A nanobody on the helical face of a RelE/ParE family toxin

The surface covered here is mostly helical. Small and greasy side chains line it, with a few charged ones around them, and one edge of a β-strand runs alongside. It belongs to a RelE/ParE family toxin from Parabacteroides johnsonii, the toxin half of a type II toxin-antitoxin system. The binder is a nanobody, a single antibody domain that reaches its target mainly through three loops, CDR1, CDR2 and CDR3. Residues are numbered sequentially along each chain as shown.

Target toxin: MVEVNSIRWKDGALDDLTTIAQWYSNDDRPQVAEKIVAEILHSIDLLMTNPCMGRVDILLSDDTMRYRSFVAHPYYKIIYYTDDTNHVVHIMAIWDCRRDIASMKDLLSR

Starting nanobody: QVQLVQSGGGLVQAGGSLRLSCAASVRNSTPFLMGWYRQAPGKQRELVADIFLNGTTLYADSGKGRFTISRDNAKNTVYLQMNRLKPEDTAVYYCHALDRDSRTGDAWGQGTQVTVSS

Folding the sequences together gives this model.
């Protein structure tokens, strides 16, 4: 079992969270935005004790990076990888599950 | 490491106002997300309001229209103005910050009691 000491967010993942919040706030549904953001943050916090709860995403992974993902909300999944050497979980993206996989690979290369 | 130091809070009569402040001690960065949570006895901690670095704000229904969150990025400080307070607003209020370069995860303030008497 990998012991995790910290969660580290990539700039792109923080941008994704901000975009989600702005989308629902601009759509006059700020209560929905608050709930979704809270659910995403709670789910990411669970990685501190369950870093391998997301499955390895073969479609996103390659020889250089092994990404894991899990669904944090019906519309959104978290893309992350574990740095077992430094005991860090890196949050790479918050992905809208309704978008195609090719767009997700472009997002991860940001 | 981010440290959060809260100020404000206390006892106030229903209909009154309080302003909470939280200063973040960060090196060479500004927290990406700062916010306020609260926890009443026997309840789970709940979001009150968040504010992103770009100014986007989120409010929980319980305080919408009565609470205003703001931040001063030069001072790394977030504020919560609470107006028309009700007894159901009684809780310990916690400041929260998410920094993009933090190695220790979320940072939380020490908590401050807000008590609203009828």
């Amino acid at each position: 079992m990998v012991e995790v000491n910290s969660i580290r967010w990539k700039d792109g993942a923080l941008d994704d969270l901000t975009t989600i919040a702005q989308w629902y706030s601009n759509d006059d549904r700020p209560q929905v935005a608050e709930k979704i953001v809270a659910e995403i943050l709670h789910s990411i916090d669970l990685l501190m004790t369950n870093p391998c709860m997301g499955r390895v995403d073969i479609l996103l992974s390659d020889d250089t990076m092994r990404y894991r993902s899990f669904v944090a909300h019906p519309y959104y999944k978290i893309i992350y990888y574990t740095d077992d050497t430094n005991h860090v979980v890196h949050i790479m993206a918050i992905w809208d599950c309704r978008r195609d996989i090719a767009s997700m690979k472009d997002l991860l290369s940001r | 490491q981010v440290q959060l130091v809260q100020s404000g809070g206390g006892l106030v009569q229903a209909g009154g106002s309080l302003r909470l402040s939280c200063a973040a001690s960060v090196r060479n960065s500004t927290p990406f997300l700062m916010g306020w949570y609260r926890q009443a006895p026997g309840k789970q901690r709940e979001l009150v309001a968040d504010i992103f670095l770009n100014g986007t704000t989120l409010y929980a229904d319980s305080g919408k229209g009565r609470f205003t969150i703001s931040r001063d990025n030069a001072k790394n400080t977030v504020y919560l103005q609470m107006n028309r307070l009700k007894p159901e607003d009684t809780a310990v209020y916690y400041c929260h910050a998410l920094d993009r370069d933090s190695r220790t995860g979320d940072a939380w303030g020490q908590g401050t009691q807000v008590t609203v008497s009828s």

Everything reported below, structures and outcomes alike, is computed; none of it has been measured.

In the starting model, CDR1 and CDR2 of the binder lie over the toxin's helices. F32 rests on L14; F52 covers L17, T18 and A21; T56 hydrogen-bonds to Q22; and L58 sits against A21, A33 and V37. From the framework, L47 leans on E34. CDR3 runs by the strand, where L98 meets W9 and R100 forms a salt bridge with D11. This is the first working design. Each variant below is built on the working design of the moment and compared with it.

The first variant is L98I+R103E, both in CDR3. L98 rests on the toxin's W9, while R103 makes only light contact with N5 and S6. Carrying L98I+R103E, the complex with the target is predicted to be about as stable as the working design, which stays unchanged. I98 still sits on W9, and E103 lightly touches I7 and R8 in a slightly shifted pose. Leucine and isoleucine are equally greasy and equal in size, which probably explains why W9 accepts either.

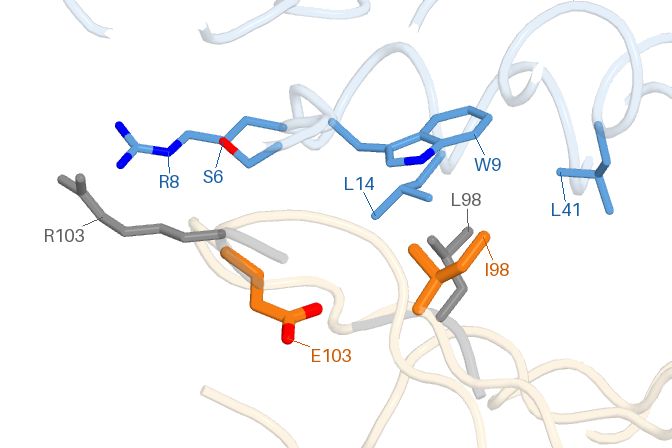
Close-up of L98I+R103E near S6, R8, W9, L14 and L41 of the target, with old side chains gray, new ones orange and target residues blue. Throughout, dashed lines are the polar contacts of just the one model drawn; only those that persist from model to model count as bonds in the text.

Next comes D50E+T56G in CDR2. D50 has no steady contact with the toxin, whereas T56 hydrogen-bonds to Q22 and packs against it. D50E+T56G: a worse binder, by prediction, so neither mutation is kept. The model does not settle on a placement, so there are no new contacts to read. Glycine has no side chain to offer Q22, a likely part of the loss, though D50E came along with it.

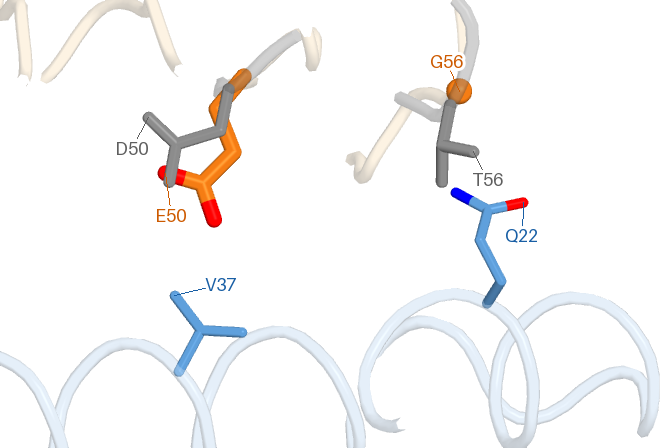
Close-up of D50E+T56G, with Q22 and V37 of the target drawn.

The third variant, F52I+L58I, changes two greasy CDR2 residues. F52 covers L17, T18 and A21, and L58 covers A21, A33 and V37. With F52I+L58I, predicted binding holds roughly steady, and the working design is retained. I52 now reaches only T18, I58 moves to S25 and P30, and the backbone of R100 gains a hydrogen bond to W9. Perhaps the new contacts make up for the smaller side chain at 52.

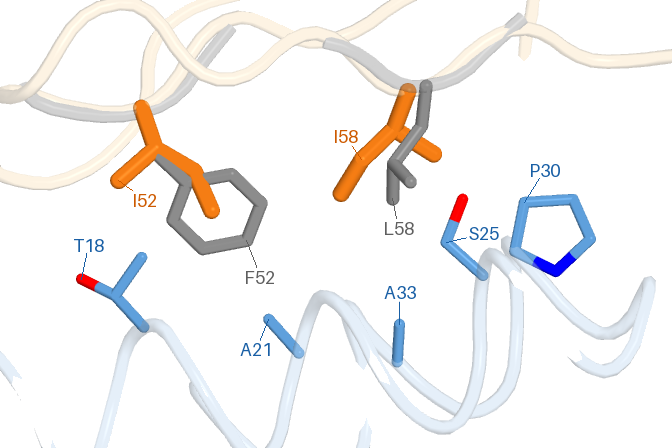
Close-up of F52I+L58I, the old binder laid onto the new pose, with T18, A21, S25, P30 and A33 of the target drawn.

T56L+S102G returns to position 56, where T56 bonds to Q22, and adds a CDR3 change at S102, which lightly touches I7. Against the target, T56L+S102G makes for a better binder in the model, and both mutations are carried forward. L56 packs on A21 as well as Q22, and G102 pairs backbone to backbone with I7. Leucine's extra greasy surface over A21 plausibly helps, but the two mutations were not tested apart.

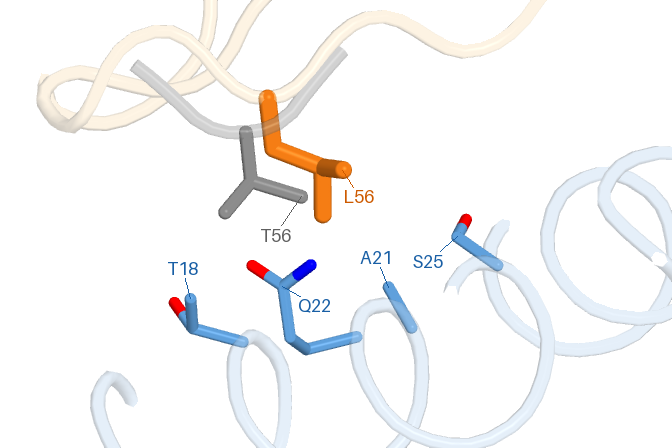
Close-up of T56L from the variant T56L+S102G, with T18, A21, Q22 and S25 of the target drawn.

In F52K+D99E, F52 starts out packed on T18 and A21, and D99 just grazes W9. Carrying F52K+D99E, the complex is predicted to be far less stable than the working design, and the variant is dropped. No dependable placement emerges. Lysine puts a charge where a greasy ring had been, which probably costs more than D99E, a change that keeps the charge.

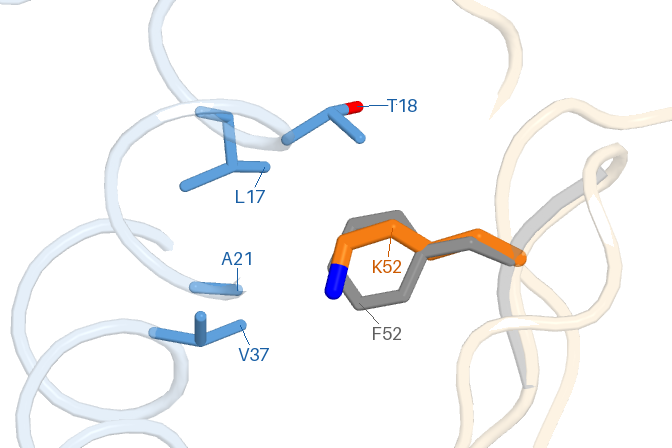
Close-up of F52K, laid onto the earlier design's pose, with L17, T18, A21 and V37 of the target drawn.

F52Q+R100I alters the same phenylalanine together with R100, which holds a salt bridge to D11 and packs on L14. F52Q+R100I: a much worse binder, as predicted, and it is set aside. Again the model finds no reliable pose. Isoleucine cannot pair with D11's charge and glutamine is more polar than phenylalanine, so either change could be to blame.

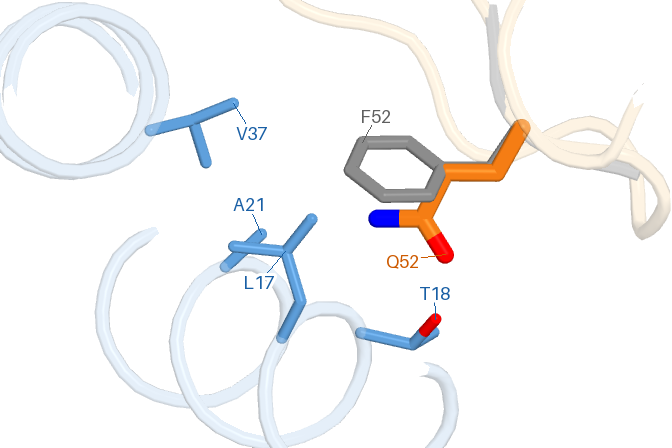
Close-up of F52Q, laid onto the earlier design's pose, with L17, T18, A21 and V37 of the target drawn.

L98I+D101T stays within CDR3. L98 now packs on both W9 and L14, and D101 brushes I7 and R8. With L98I+D101T, predicted binding holds about steady, and the working design does not change. I98 keeps W9 but not L14, T101 has no steady contact, and the backbone of G102 gains a hydrogen bond to R8. As before, isoleucine seems a fair stand-in for leucine on W9.

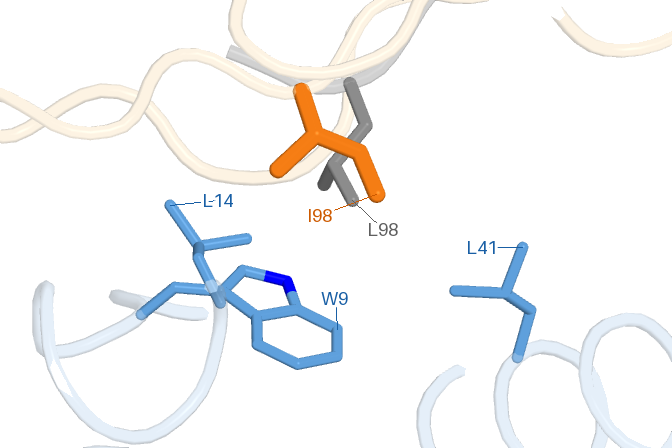
Close-up of L98I from the variant L98I+D101T, with W9, L14 and L41 of the target drawn.

F32M+F52H replaces two aromatic rings: F32, on L14 and T18, and F52, on T18 and A21. Against the target, F32M+F52H makes for a far worse binder in the model, and it is not kept. The binder's placement is uncertain. Histidine is more polar than phenylalanine and methionine lacks a ring, so both may hurt, in shares that cannot be separated.

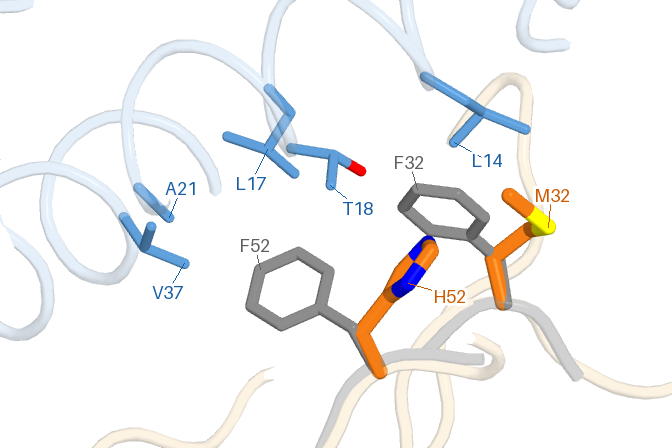
Close-up of F32M+F52H, laid onto the earlier design's pose, with L14, L17, T18, A21 and V37 of the target drawn.

F52Y+L56I+R100Q touches three established contacts: F52 on T18 and A21, L56 on A21 and Q22, and R100 with D11 and L14. Carrying F52Y+L56I+R100Q, the complex is predicted to be far less stable than the working design, which remains in place. No trustworthy pose results. Glutamine has no charge to pair with D11, the clearest suspect among three.

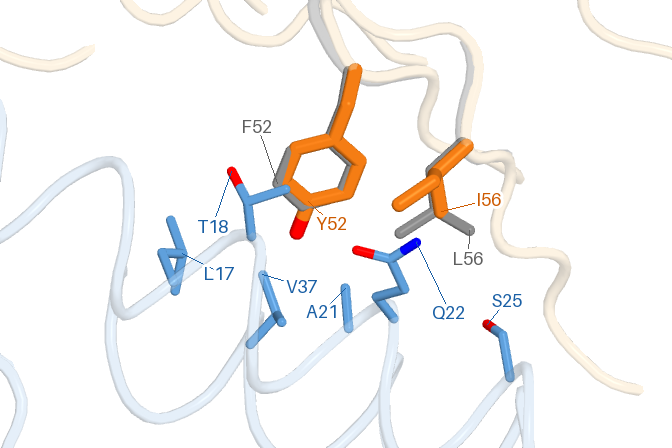
Close-up of F52Y+L56I from the variant F52Y+L56I+R100Q, with L17, T18, A21, Q22, S25 and V37 of the target drawn.

F52N+D106H pairs the familiar F52, on T18 and A21, with D106, a CDR3 residue whose negative charge lies near that of the toxin's D45. F52N+D106H: a far worse binder, by prediction, and neither mutation is adopted. The pose is again unsettled. Histidine removes a negative charge near D45, which should not hurt by itself, so the small, polar asparagine is the likelier cause.

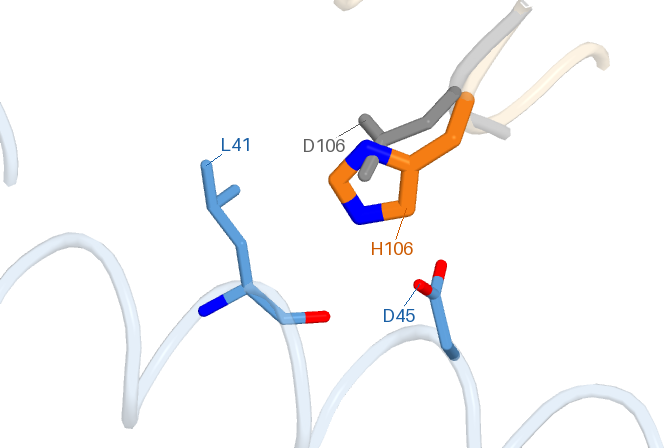
Close-up of D106H, laid onto the earlier design's pose, with L41 and D45 of the target drawn.

F32Y+D101E makes two conservative changes. F32 packs on L14 and T18, and D101 lightly touches I7 and R8. With F32Y+D101E, predicted binding improves, and both mutations join the working design. Yet Y32 packs only on L14, and E101 still just grazes I7 and R8, so the contacts at these positions do not explain the gain.

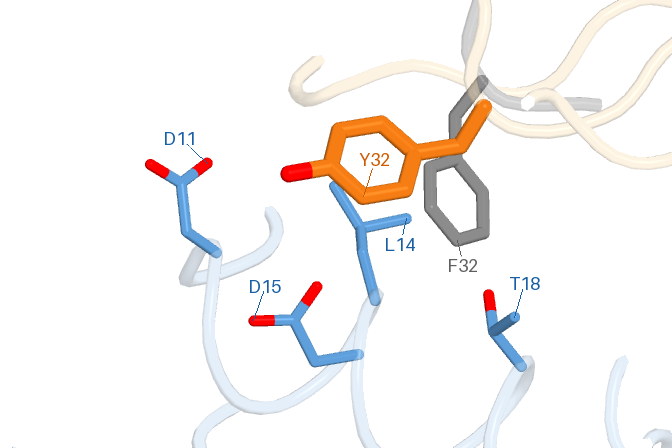
Close-up of F32Y from the variant F32Y+D101E, with D11, L14, D15 and T18 of the target drawn.

In this updated model F52 spreads over L17, T18, A21 and V37, R100 pairs with D11 and also bonds through its backbone to W9, and R103 forms a salt bridge with D45 while packing on L41. F52Y+R100W+R103W changes all three. Against the target, it makes for a far worse binder, the model predicts, and is discarded. No clear placement is found. Tryptophan carries no charge, so neither salt bridge could survive, a probable reason for much of the loss.

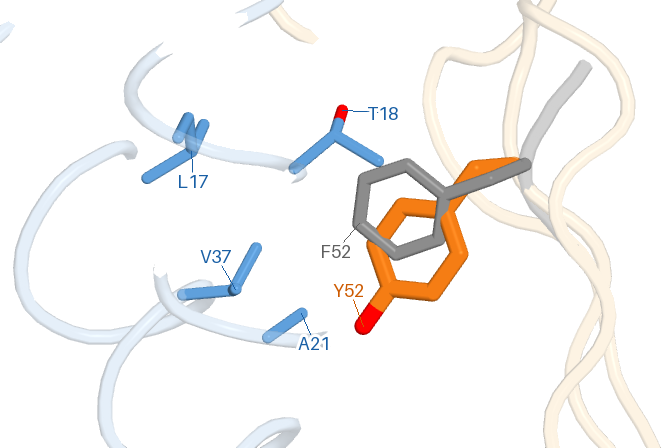
Close-up of F52Y from the variant F52Y+R100W+R103W, with L17, T18, A21 and V37 of the target drawn.

R100H+R103K leaves F52 alone and alters just the two arginines that pair with D11 and D45. Carrying R100H+R103K, the complex is predicted to be far less stable than the working design, which stands. H100 packs on L14, and K103 is left with a backbone hydrogen bond to R8. Both salt bridges are gone, which probably accounts for the drop.

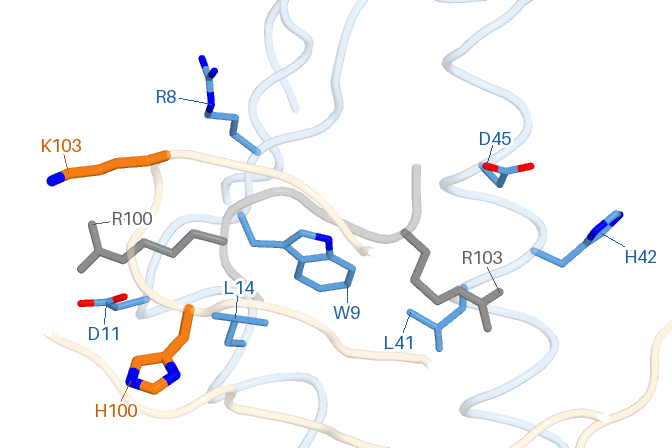
Close-up of R100H+R103K, with R8, W9, D11, L14, L41, H42 and D45 of the target drawn.

F52V+L58R works on CDR2, where F52 covers its four helix residues and L58 rests on A33, E34 and V37. F52V+L58R: a much worse binder in the prediction, and it goes no further. The binder takes up a different pose, with V52 on L14 and R58 forming a salt bridge with D15 and a hydrogen bond to the backbone of D11. A charged arginine probably suits the greasy spot beside A33 and V37 poorly, and its new partners do not make up for the move.

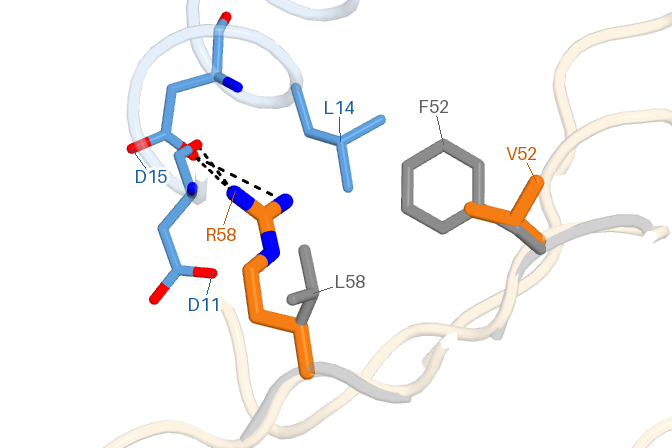
Close-up of F52V+L58R, the old binder laid onto the new pose, with D11, L14 and D15 of the target drawn.

F52I+E101F combines F52, still on L17, T18, A21 and V37, with E101, which grazes I7 and R8. With F52I+E101F, predicted binding weakens greatly, and the working design is kept. The pose shifts: I52 scarcely reaches A21, F101 only brushes D11, and R100 loses its salt bridge with D11, while Y32 gains a hydrogen bond to T18. Losing that charge pair is a likely contributor.

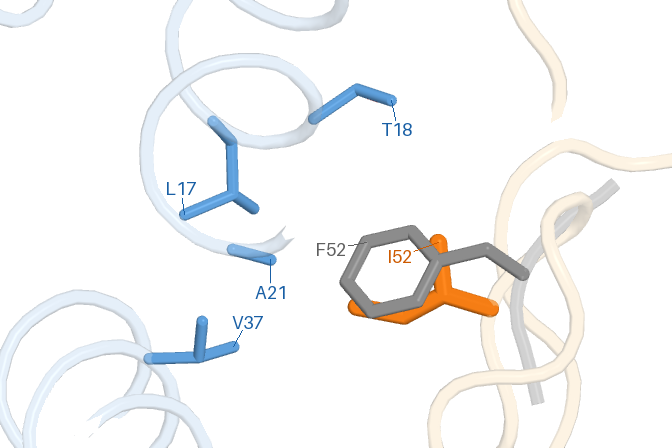
Close-up of F52I from the variant F52I+E101F, with L17, T18, A21 and V37 of the target drawn.

R100F+R103W again replaces the arginines that pair with D11 and D45. Against the target, R100F+R103W makes for a far worse binder, by prediction, and it is rejected. The model offers no firm pose. Both replacements are uncharged rings, so the likely explanation is once more the loss of the two charge pairs.

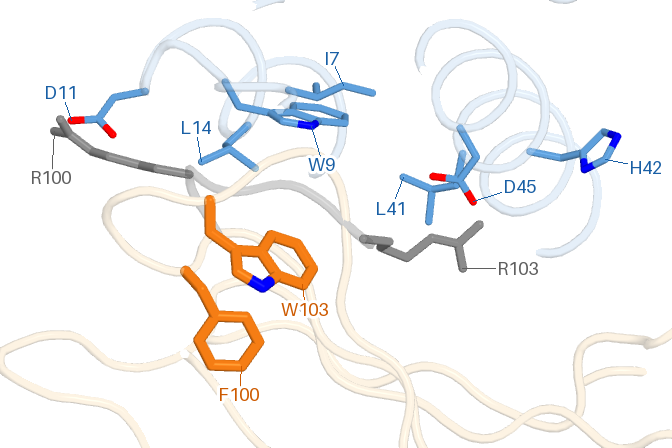
Close-up of R100F+R103W, laid onto the earlier design's pose, with I7, W9, D11, L14, L41, H42 and D45 of the target drawn.

L98Y+G102T+D106I changes three CDR3 positions. L98 packs on W9 and L14, G102 lightly touches I7 and W9, and D106 now has no steady contact. Carrying L98Y+G102T+D106I, the complex is predicted to be more stable than the working design, and all three mutations are adopted. Y98 hydrogen-bonds to W9 and packs on W9 and L41, T102 pairs backbone to backbone with I7, and I106 packs on L41. The pose shifts, giving Y32 more contacts on the helix but costing F52 its hold on L17 and T18. The added greasy contact with L41 probably helps, though no single mutation can be credited.

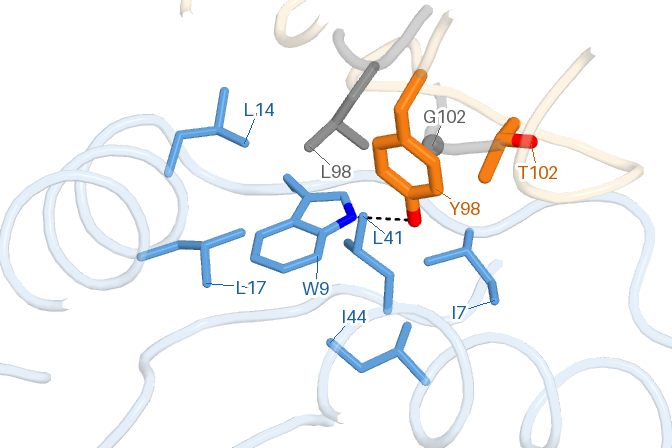
Close-up of L98Y+G102T from the variant L98Y+G102T+D106I, with I7, W9, L14, L17, L41 and I44 of the target drawn.

That variant is the best design overall, predicted to bind far better than the starting nanobody. It carries F32Y, T56L, L98Y, D101E, S102T and D106I.

Final nanobody: QVQLVQSGGGLVQAGGSLRLSCAASVRNSTPYLMGWYRQAPGKQRELVADIFLNGLTLYADSGKGRFTISRDNAKNTVYLQMNRLKPEDTAVYYCHAYDRETRTGIAWGQGTQVTVSS

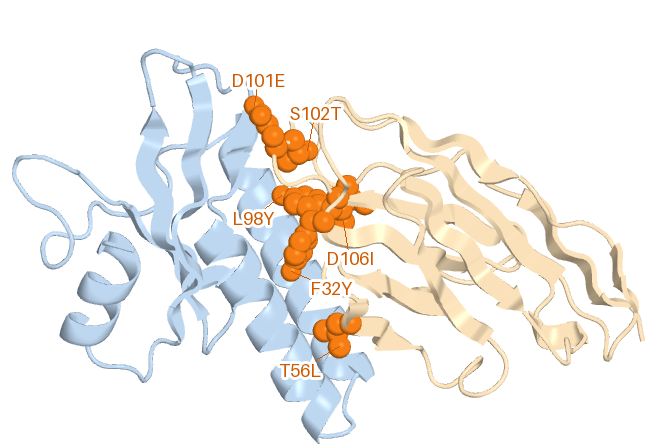
The whole final complex, target pale blue and binder pale orange, with the side chains that differ from the start shown as orange spheres.

What does this target want from a binder? Over the helices, the predictions favor greasy and aromatic side chains. At 52, phenylalanine is the safest choice: polar, charged and smaller replacements, and even tyrosine, all came with large predicted losses. Isoleucine held steady once, beside L58I, and failed once, beside E101F. Every one of these changes had a partner, so the evidence is consistent rather than clean. Position 58 favors leucine or isoleucine over arginine, and 56 favors leucine, which meets A21 and Q22, over glycine. At 32, tyrosine does well, and in the final model it both packs on L14 and L17 and hydrogen-bonds to the helix.

By the strand, the predictions favor arginine at 100, facing D11. All five replacements, whether greasy, aromatic or polar, fared far worse, though always in company. Position 98 should offer W9 a greasy surface: leucine and isoleucine look interchangeable, and tyrosine adds a hydrogen bond. Position 102 works through its backbone beside I7, and both glycine and threonine appeared in improved designs. At 101, glutamate suits the neighborhood of R8, with which it forms a salt bridge in the final model. At 106, isoleucine gives L41 a greasy partner. Position 103 is less settled: its arginine paired with D45 in one working design but rests on N5 and S6 in the final one. Above all, the predictions advise against giving up the charge that faces D11, or putting polar or charged groups where F52 meets the helices.